The target is the anaerobic ribonucleoside-triphosphate reductase-activating protein from Peptoniphilus, or possibly one domain of it.

Target sequence: MYGHYAQIRPLDVANGKGIRVSVFVTGCSRGCKNCFNEIYQDPTYGDQWTEETTEELISYLDRPEVAGLTLLGGEPMENTWLADVLDEVQKKVDKPVWIYSGYTFEEILKDPDKKKLLAKCHVLVDGPFIEEQKNLKIAFRGSENQRILHVQRSLREGRPQWLEEYK

The site is made mostly of loops. The starting design is a helical minibinder of 72 residues.

Starting sequence: MTNKELAVELIKDAYEVAVFRLKNGYFPMSSEEMEEKQKLAEKSHEIVMKALDNGVDLEDIAEFLRKAFGLV

This is the structural model for those sequences.
């Protein structure tokens, strides 16, 4: 059963390497205060994802200027139906997938459905926003606790492995 | 799309993200802060069009916009 999303940005400069298509899903049970996307915490906010939405996403990703797909918004790891969407996307488009999560890599590994979703991605930006560690000068992160991980290497080794470009 | 048309869309994206983050990071949003972002978009348009005329690629344009609008 597909969930909801707030928006799809067909050209996004802010959320991952290169020019990306970004999908902002809704729903987050973490209740983070000072979250940049607080309106997206409501899982019923936005539009219902459908098969037509997947087709639209594929058409955006197929454009030559697009480097890849970024999943973010509320909490993508509470929207594990995205694994089925990624299966359909990856039949048609061979481009890297970035995923943002307030859950850490270690927490994701403990949940089979989250792990299944993660396995279809290439880069994970993990960790909650922590106000006391706020640093808006570090690429693609809001606080120093957050990591940019190479997903397949991390899964293979069973522990976090930084994407080298962002160490 | 042409690279110039794409660059216009990238400037719009950077502006919209910056405004969205500012609104969500502050309870009140001042008209001065909104005007600053609008002026930045106008200035960025001039800079980006000159950069494209000099052969700068879209990835470098995107990186410039990311930095200019304070996007992480």
């Amino acid at each position: 059963m597909y969930g909801h999303y707030a928006q799809i940005r067909p050209l996004d400069v802010a959320n991952g390497k290169g020019i990306r298509v970004s999908v902002f899903v809704t729903g987050c049970s973490r209740g983070c205060k000072n979250c940049f996307n607080e309106i997206y915490q409501d899982p019923t906010y936005g539009d219902q994802w459908t098969e037509e939405t997947t087709e639209e996403l594929i058409s955006y990703l197929d454009r030559p200027e697009v480097a890849g797909l970024t999943l973010l918004g509320g909490e993508p790891m509470e929207n594990t139906w995205l694994a089925d969407v990624l299966d359909e996307v990856q039949k048609k488009v061979d481009k890297p997938v970035w995923i943002y999560s307030g859950y850490t890599f270690e927490e994701i590994l403990k949940d089979p459905d989250k792990k299944k979703l993660l396995a279809k991605c290439h880069v994970l930006v993990d960790g909650p926003f922590i106000e006391e560690q706020k640093n808006l000068k570090i690429a693609f992160r809001g606080s120093e606790n957050q990591r940019i991980l190479h997903v397949q290497r991390s899964l293979r080794e069973g522990r976090p492995q930084w994407l080298e470009e962002y160490k | 799309m042409t690279n110039k048309e794409l660059a216009v869309e990238l400037i719009k994206d950077a502006y919209e993200v910056a405004v969205f983050r500012l609104k969500n990071g502050y309870f009140p949003m001042s008209s001065e802060e909104m005007e600053e972002k609008q002026k930045l978009a106008e200035k960025s348009h001039e800079i980006v069009m000159k950069a494209l005329d000099n052969g700068v690629d879209l990835e470098d344009i995107a990186e410039f916009l990311r930095k200019a609008f304070g996007l992480v």

The site centres on the target's R9 and the loop from L11 to I19, with further patches around F36 and from K134 to F140. Every gain or loss described here, like every structure, is a computed estimate and not a measurement. Mutations are always in the binder, and target residues are labelled as such.

## Design 1: N24M and E59D

This pair ranks worse than the starting design. Originally N24 only grazes target F36, and E59 has no consistent partner. The variant cannot be placed reliably on the target, and those sparse contacts do not explain why.

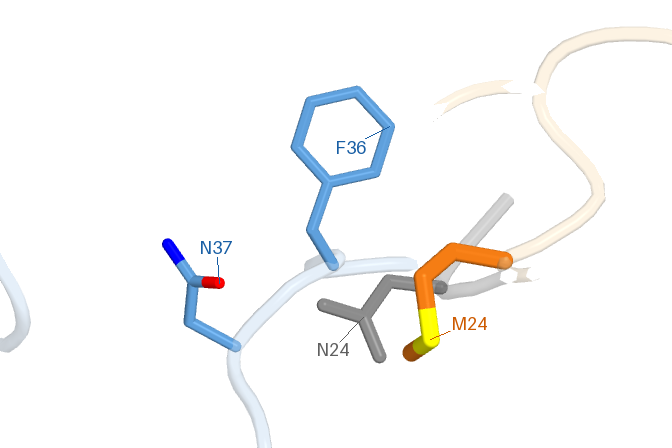
N24M near target F36 and N37, with the old side chain gray, the new one orange and target residues blue. These views use one predicted model apiece and draw its polar contacts as dashes; some don't hold up in repeat predictions, and the text doesn't count them.

## Design 2: N24M

On its own, N24M has a negative predicted effect. The binding mode is again uncertain, so replacing this small amide near target F36 with a longer, nonpolar chain is enough to hurt without E59D.

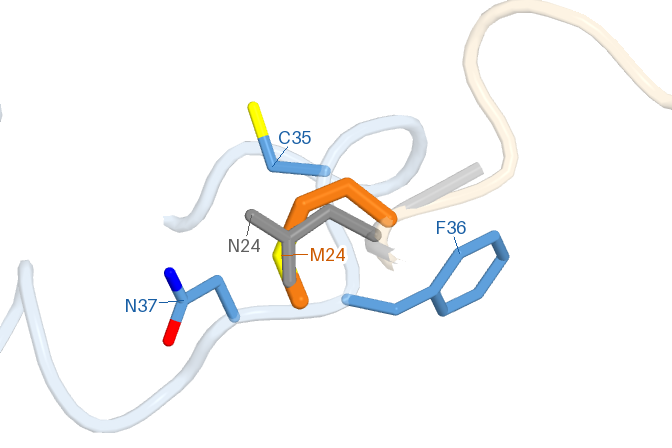
N24M beside target C35, F36 and N37.

## Design 3: D13N

D13N ranks worse than the start. The aspartate forms a salt bridge with target R9 and hydrogen bonds to the backbone of target V13, although it also lies against the like-charged target D12. Asparagine keeps the shape but drops the charge, and no dependable complex emerges. The attraction to target R9 probably outweighs the nearby repulsion.

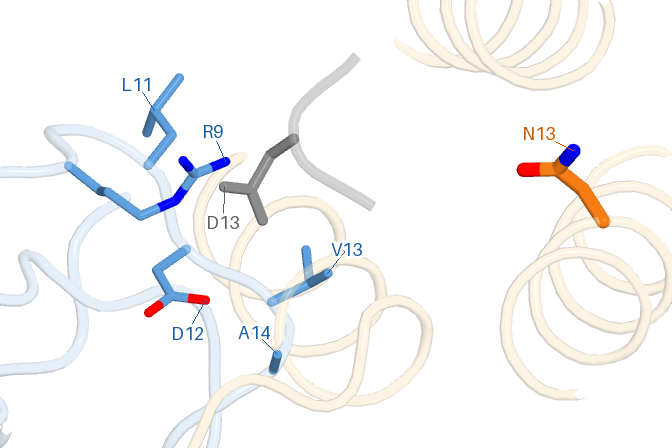
D13N overlaid on the earlier pose, with target R9, D12 and V13.

## Design 4: L10M and A62R

The predicted effect of these two is negative. L10 makes hydrophobic contact with target V13 and I19, and A62 also rests against target I19. The variant has no trustworthy placement. Longer side chains may crowd this patch, but either mutation could be responsible.

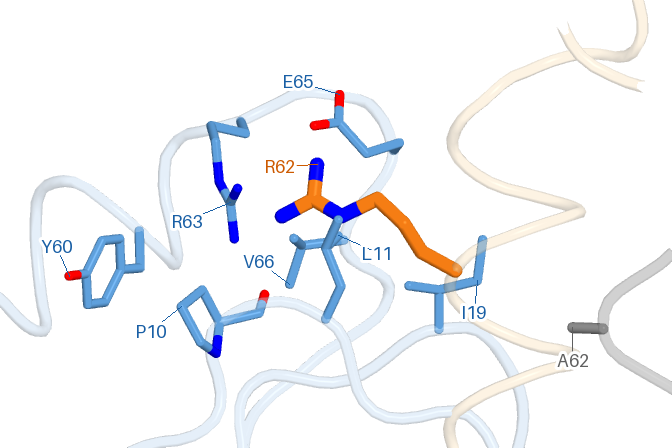
A62R overlaid on the earlier pose, near target L11, I19 and E65.

## Design 5: D13N and M49N

Combining D13N with M49N ranks worse than the start. M49, in the second helix, has no regular contact with the target, while D13N removes the charge facing target R9. The docking stays uncertain, as with D13N alone.

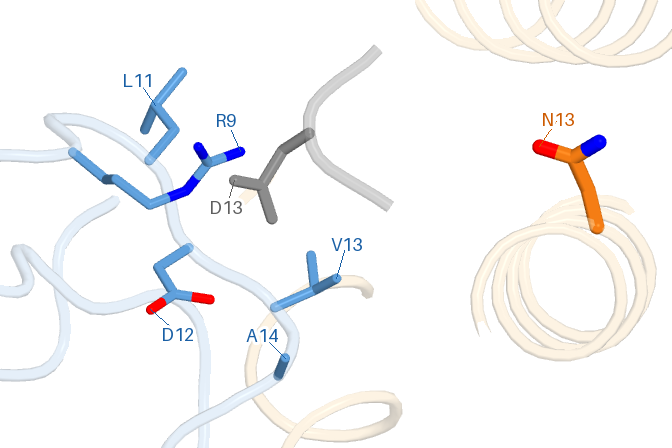
D13N overlaid on the earlier pose, alongside target R9, L11 and D12.

## Design 6: F20E and V72F

This design ranks far better and becomes the current lead, so both mutations carry forward. F20 lay against target N37, whereas E20 only skims target Q7, N37 and Y40. At the C-terminus, V72 brushed the target loop around L136 to F140, and F72 now settles against target K137.

An aromatic ring suits the long hydrocarbon stretch of a lysine, and glutamate may suit the polar surroundings of position 20, but the credit cannot be divided. Elsewhere, M1 reaches target L11 and L58 meets target I19 and E65, while L10 loses target V13.

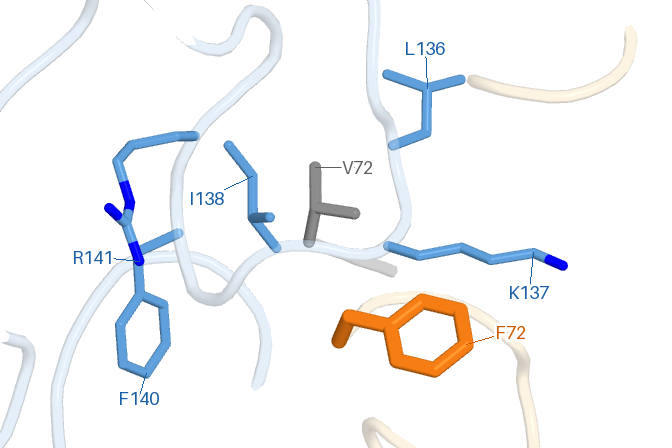
V72F beside target L136, K137 and F140.

## Design 7: E9W and F72G

Here the predicted effect is strongly negative. In the current lead, E9 leans on target L11 and F72 on target K137. One mutation adds a bulky ring and the other removes a side chain altogether. With no reliable complex to inspect, their effects cannot be separated.

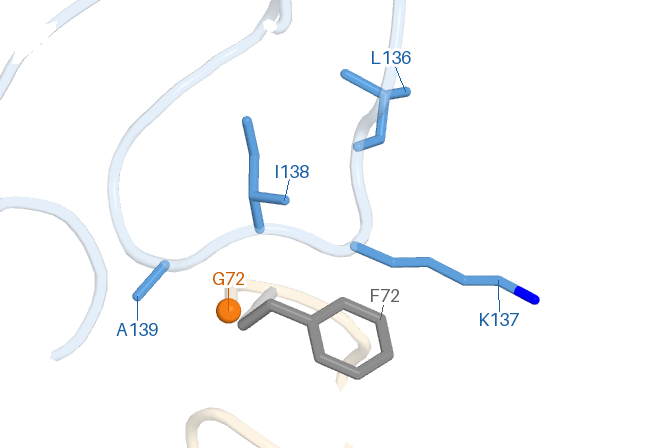
F72G overlaid on the earlier pose, with target L136 to A139.

## Design 8: N24M

In this background N24M ranks far worse. The current lead's N24 hydrogen bonds to the backbone of target F36. Methionine touches target F36 and N37 but cannot replace that bond, which suggests that the position prefers a polar group. L10 and A62 gain hydrophobic contacts, but M1, L6 and D13 all lose target L11.

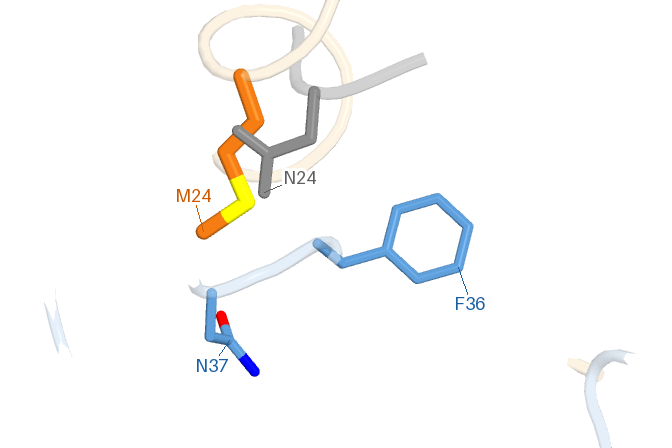
N24M next to target F36 and N37.

## Design 9: E20Q and L71R

Together these have a large negative predicted effect. Q20 gives up the glutamate's light contacts, and position 71 moves from target A14, as leucine, to target L136, as arginine. D13 also loses its hydrogen bond to the backbone of target V13. Disturbing that central loop may be the cost, though neither mutation is tested alone.

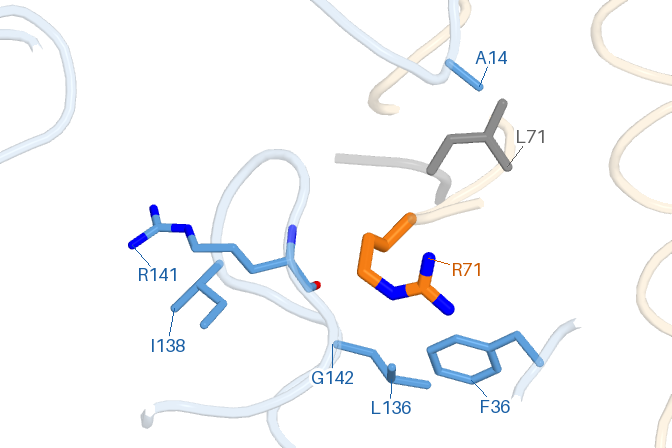
L71R among target A14, F36, L136 and R141.

## Design 10: F72N

F72N ranks far worse than the current lead. The ring's contact with target K137 gives way to glancing contacts along that loop. The binder shifts, and M1, L6 and E9 all come off target L11. The terminal phenylalanine therefore seems to help position the whole binder.

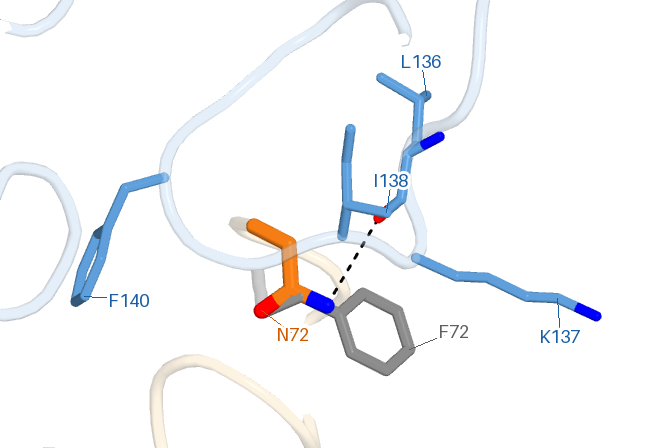
F72N near target L136, K137, I138 and F140.

## Design 11: A62N

The predicted effect of A62N is sharply negative. In the current lead, this third-helix alanine fits against target V13 and G18, and with asparagine the binding mode becomes uncertain. A methyl group so close to a glycine probably leaves little room for a larger, polar side chain.

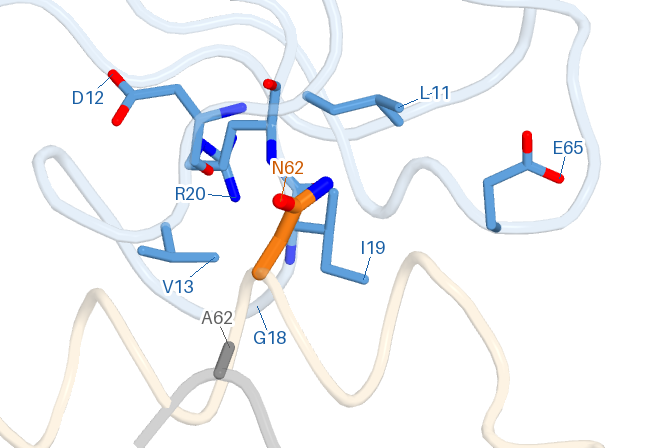
A62N overlaid on the earlier pose, near target V13, G18 and I19.

## Design 12: V17Y and A62V

These two rank worse. Y17 keeps the valine's contacts with target R9 and A14, reaches target F24 and hydrogen bonds to target N15. V62 stays on target V13 but trades target G18 for I19. Meanwhile M1 loses target L11, and D13 loses target L11 and D12. The added bulk may displace existing contacts, with either mutation a possible cause.

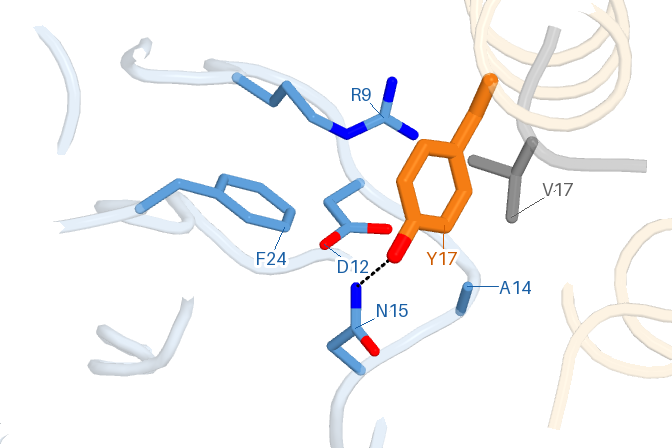
V17Y with target R9, A14, N15 and F24.

## Design 13: R66S

R66S ranks far below the current lead, a much worse result. The arginine hydrogen bonds to the backbone of target V13 and lies along target V13, A14 and F140, linking two target loops. Serine is presumably too short to do this, and the variant finds no convincing placement.

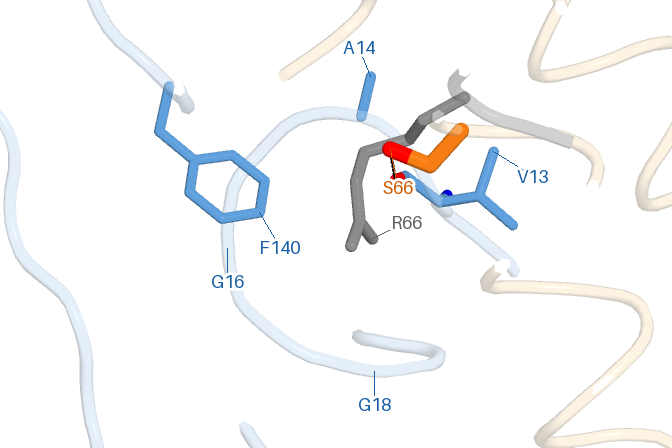
R66S near target V13, A14 and F140.

## Design 14: V17S

V17S has a positive predicted effect and is kept in the new current lead. Valine pressed against target R9 and A14, while serine only brushes them and target D12. R21 now hydrogen bonds to the backbone of target A14, and L10 regains target V13. The smaller side chain plausibly lets its neighbours on the first helix fit the loop better.

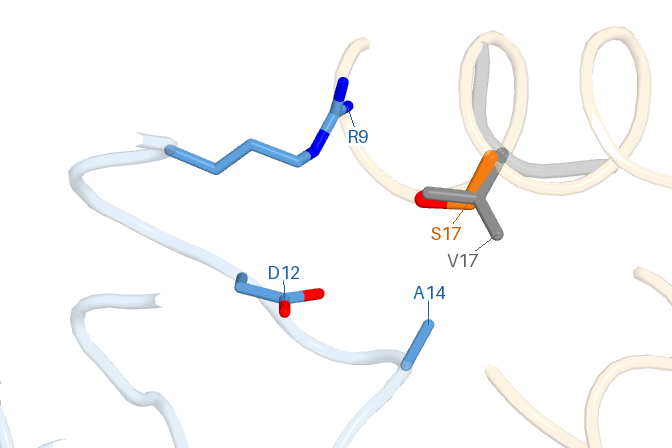
V17S facing target R9, D12 and A14.

## Design 15: D13N and N24M

The pair ranks worse than the new lead. N13 hydrogen bonds to target D12 and the backbone of target L11 and V13, but the salt bridge with target R9 is gone. M24 still touches target F36 without bonding to its backbone. M1 and L58 also lose their contacts. The result agrees with each mutation's earlier showing alone.

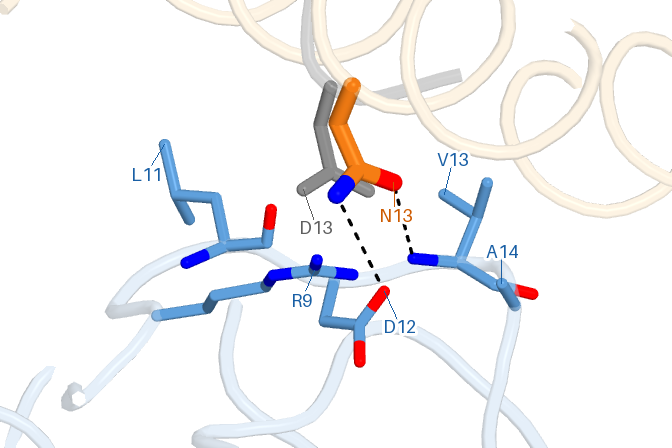
D13N among target R9, L11, D12 and V13.

## Design 16: A62R and F72N

For this combination the predicted effect is heavily negative. R62 adds a hydrogen bond to the backbone of target V13 and reaches target I19. N72 leaves target K137 and bonds to the backbone of target L136, I138, F140 and R141. However, R21 loses target A14, M1 loses target L11 and L58 loses target I19. New hydrogen bonds must pay for shedding water, and these apparently do not offset the losses.

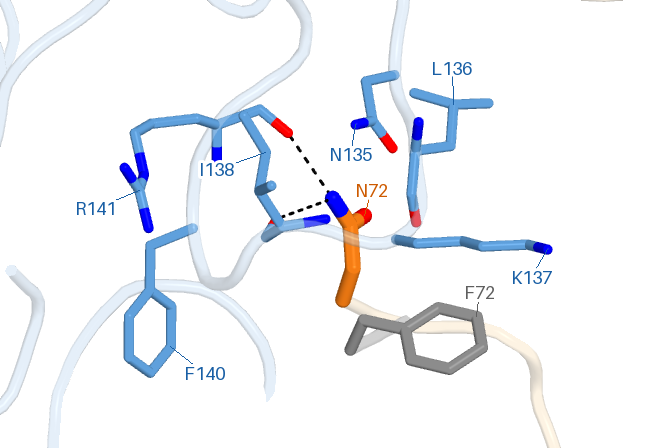
F72N along the target loop from N135 to R141.

## Design 17: Y26N and A62K

This design ranks far worse. Y26 rests against target F129, an aromatic pairing that disappears with N26, which merely grazes target N34. K62 extends to target I19 and bonds to the backbone of target G16 and G18, but R21 loses its bond to target A14. Both the missing ring and crowding at position 62 could contribute.

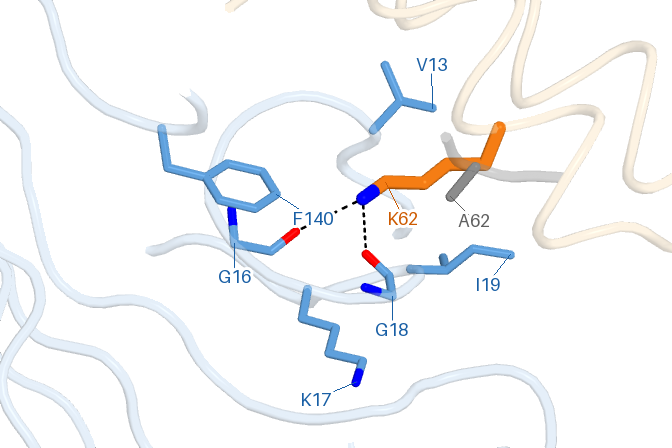
A62K beside target V13, G16, G18 and I19.

## Design 18: R21H and A62R

A large negative effect is predicted for these two, and the complex cannot be modelled with confidence. Histidine may be too short to reach the backbone of target A14 as R21 does. Arginine again puts a long chain where alanine fits against target V13 and G18. Their separate costs are unknown.

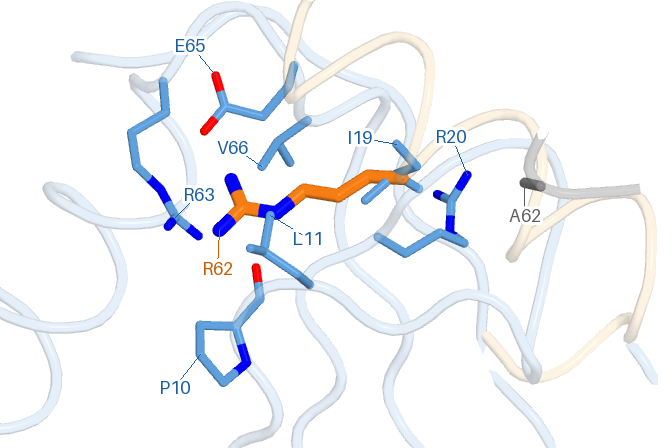
A62R overlaid on the earlier pose, close to target I19, R20 and E65.

## Design 19: L10M

Although chemically conservative, L10M ranks far worse. Methionine keeps the leucine's contacts with target V13 and I19 and adds target L11. Yet M1, L6 and E9 all lose target L11, so the longer side chain seems to gain that residue at its neighbours' expense.

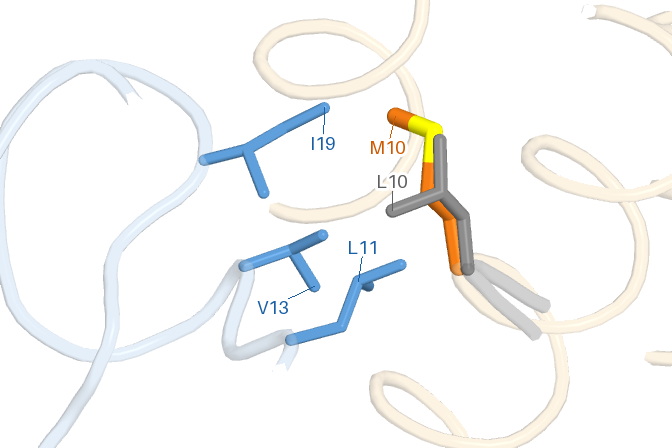
L10M against target L11, V13 and I19.

## What this target wants

The best overall is design 14, carrying V17S, F20E and V72F. It ranks far better than the start and has a confidently predicted interface.

Final sequence: MTNKELAVELIKDAYESAVERLKNGYFPMSSEEMEEKQKLAEKSHEIVMKALDNGVDLEDIAEFLRKAFGLF

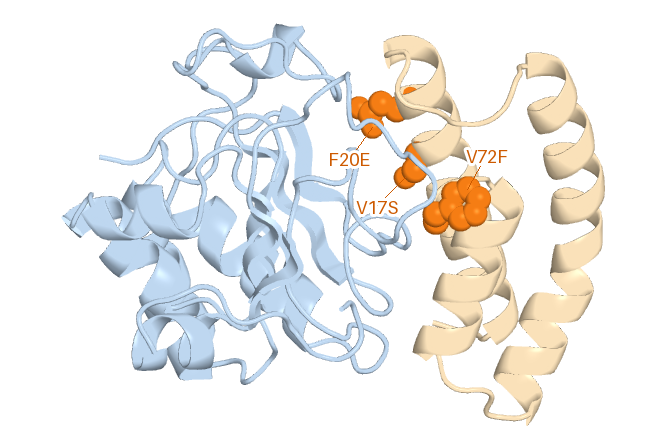
The final complex, with the target pale blue, the binder pale orange and the changed side chains as orange spheres.

The predictions favor a close fit around the target loop from L11 to I19. On the binder, that means leucine at 10 against target V13 and I19, aspartate at 13 for target R9, and arginine at 66 reaching the backbone of target V13 and the ring of target F140. They also favor small residues, serine at 17 and alanine at 62. Every larger residue tried at 62 comes in a design that ranks worse, though only asparagine is tested alone.

Toward the edges, they favor asparagine at 24 for the backbone of target F36 and phenylalanine at 72 against target K137. Support for E20, R21, Y26 and L71 is less direct, because these change only alongside other mutations. The final model also has salt bridges from E16 to target R9 and from E59 to target K17, and M1, L6 and E9 cover target L11.

The changes to avoid are neutralizing D13, shortening R66, putting methionine at 10 or 24, enlarging A62 and removing the ring at 72. Extra contacts at a mutated position are a poor guide here, since they often come with losses elsewhere, especially around target L11.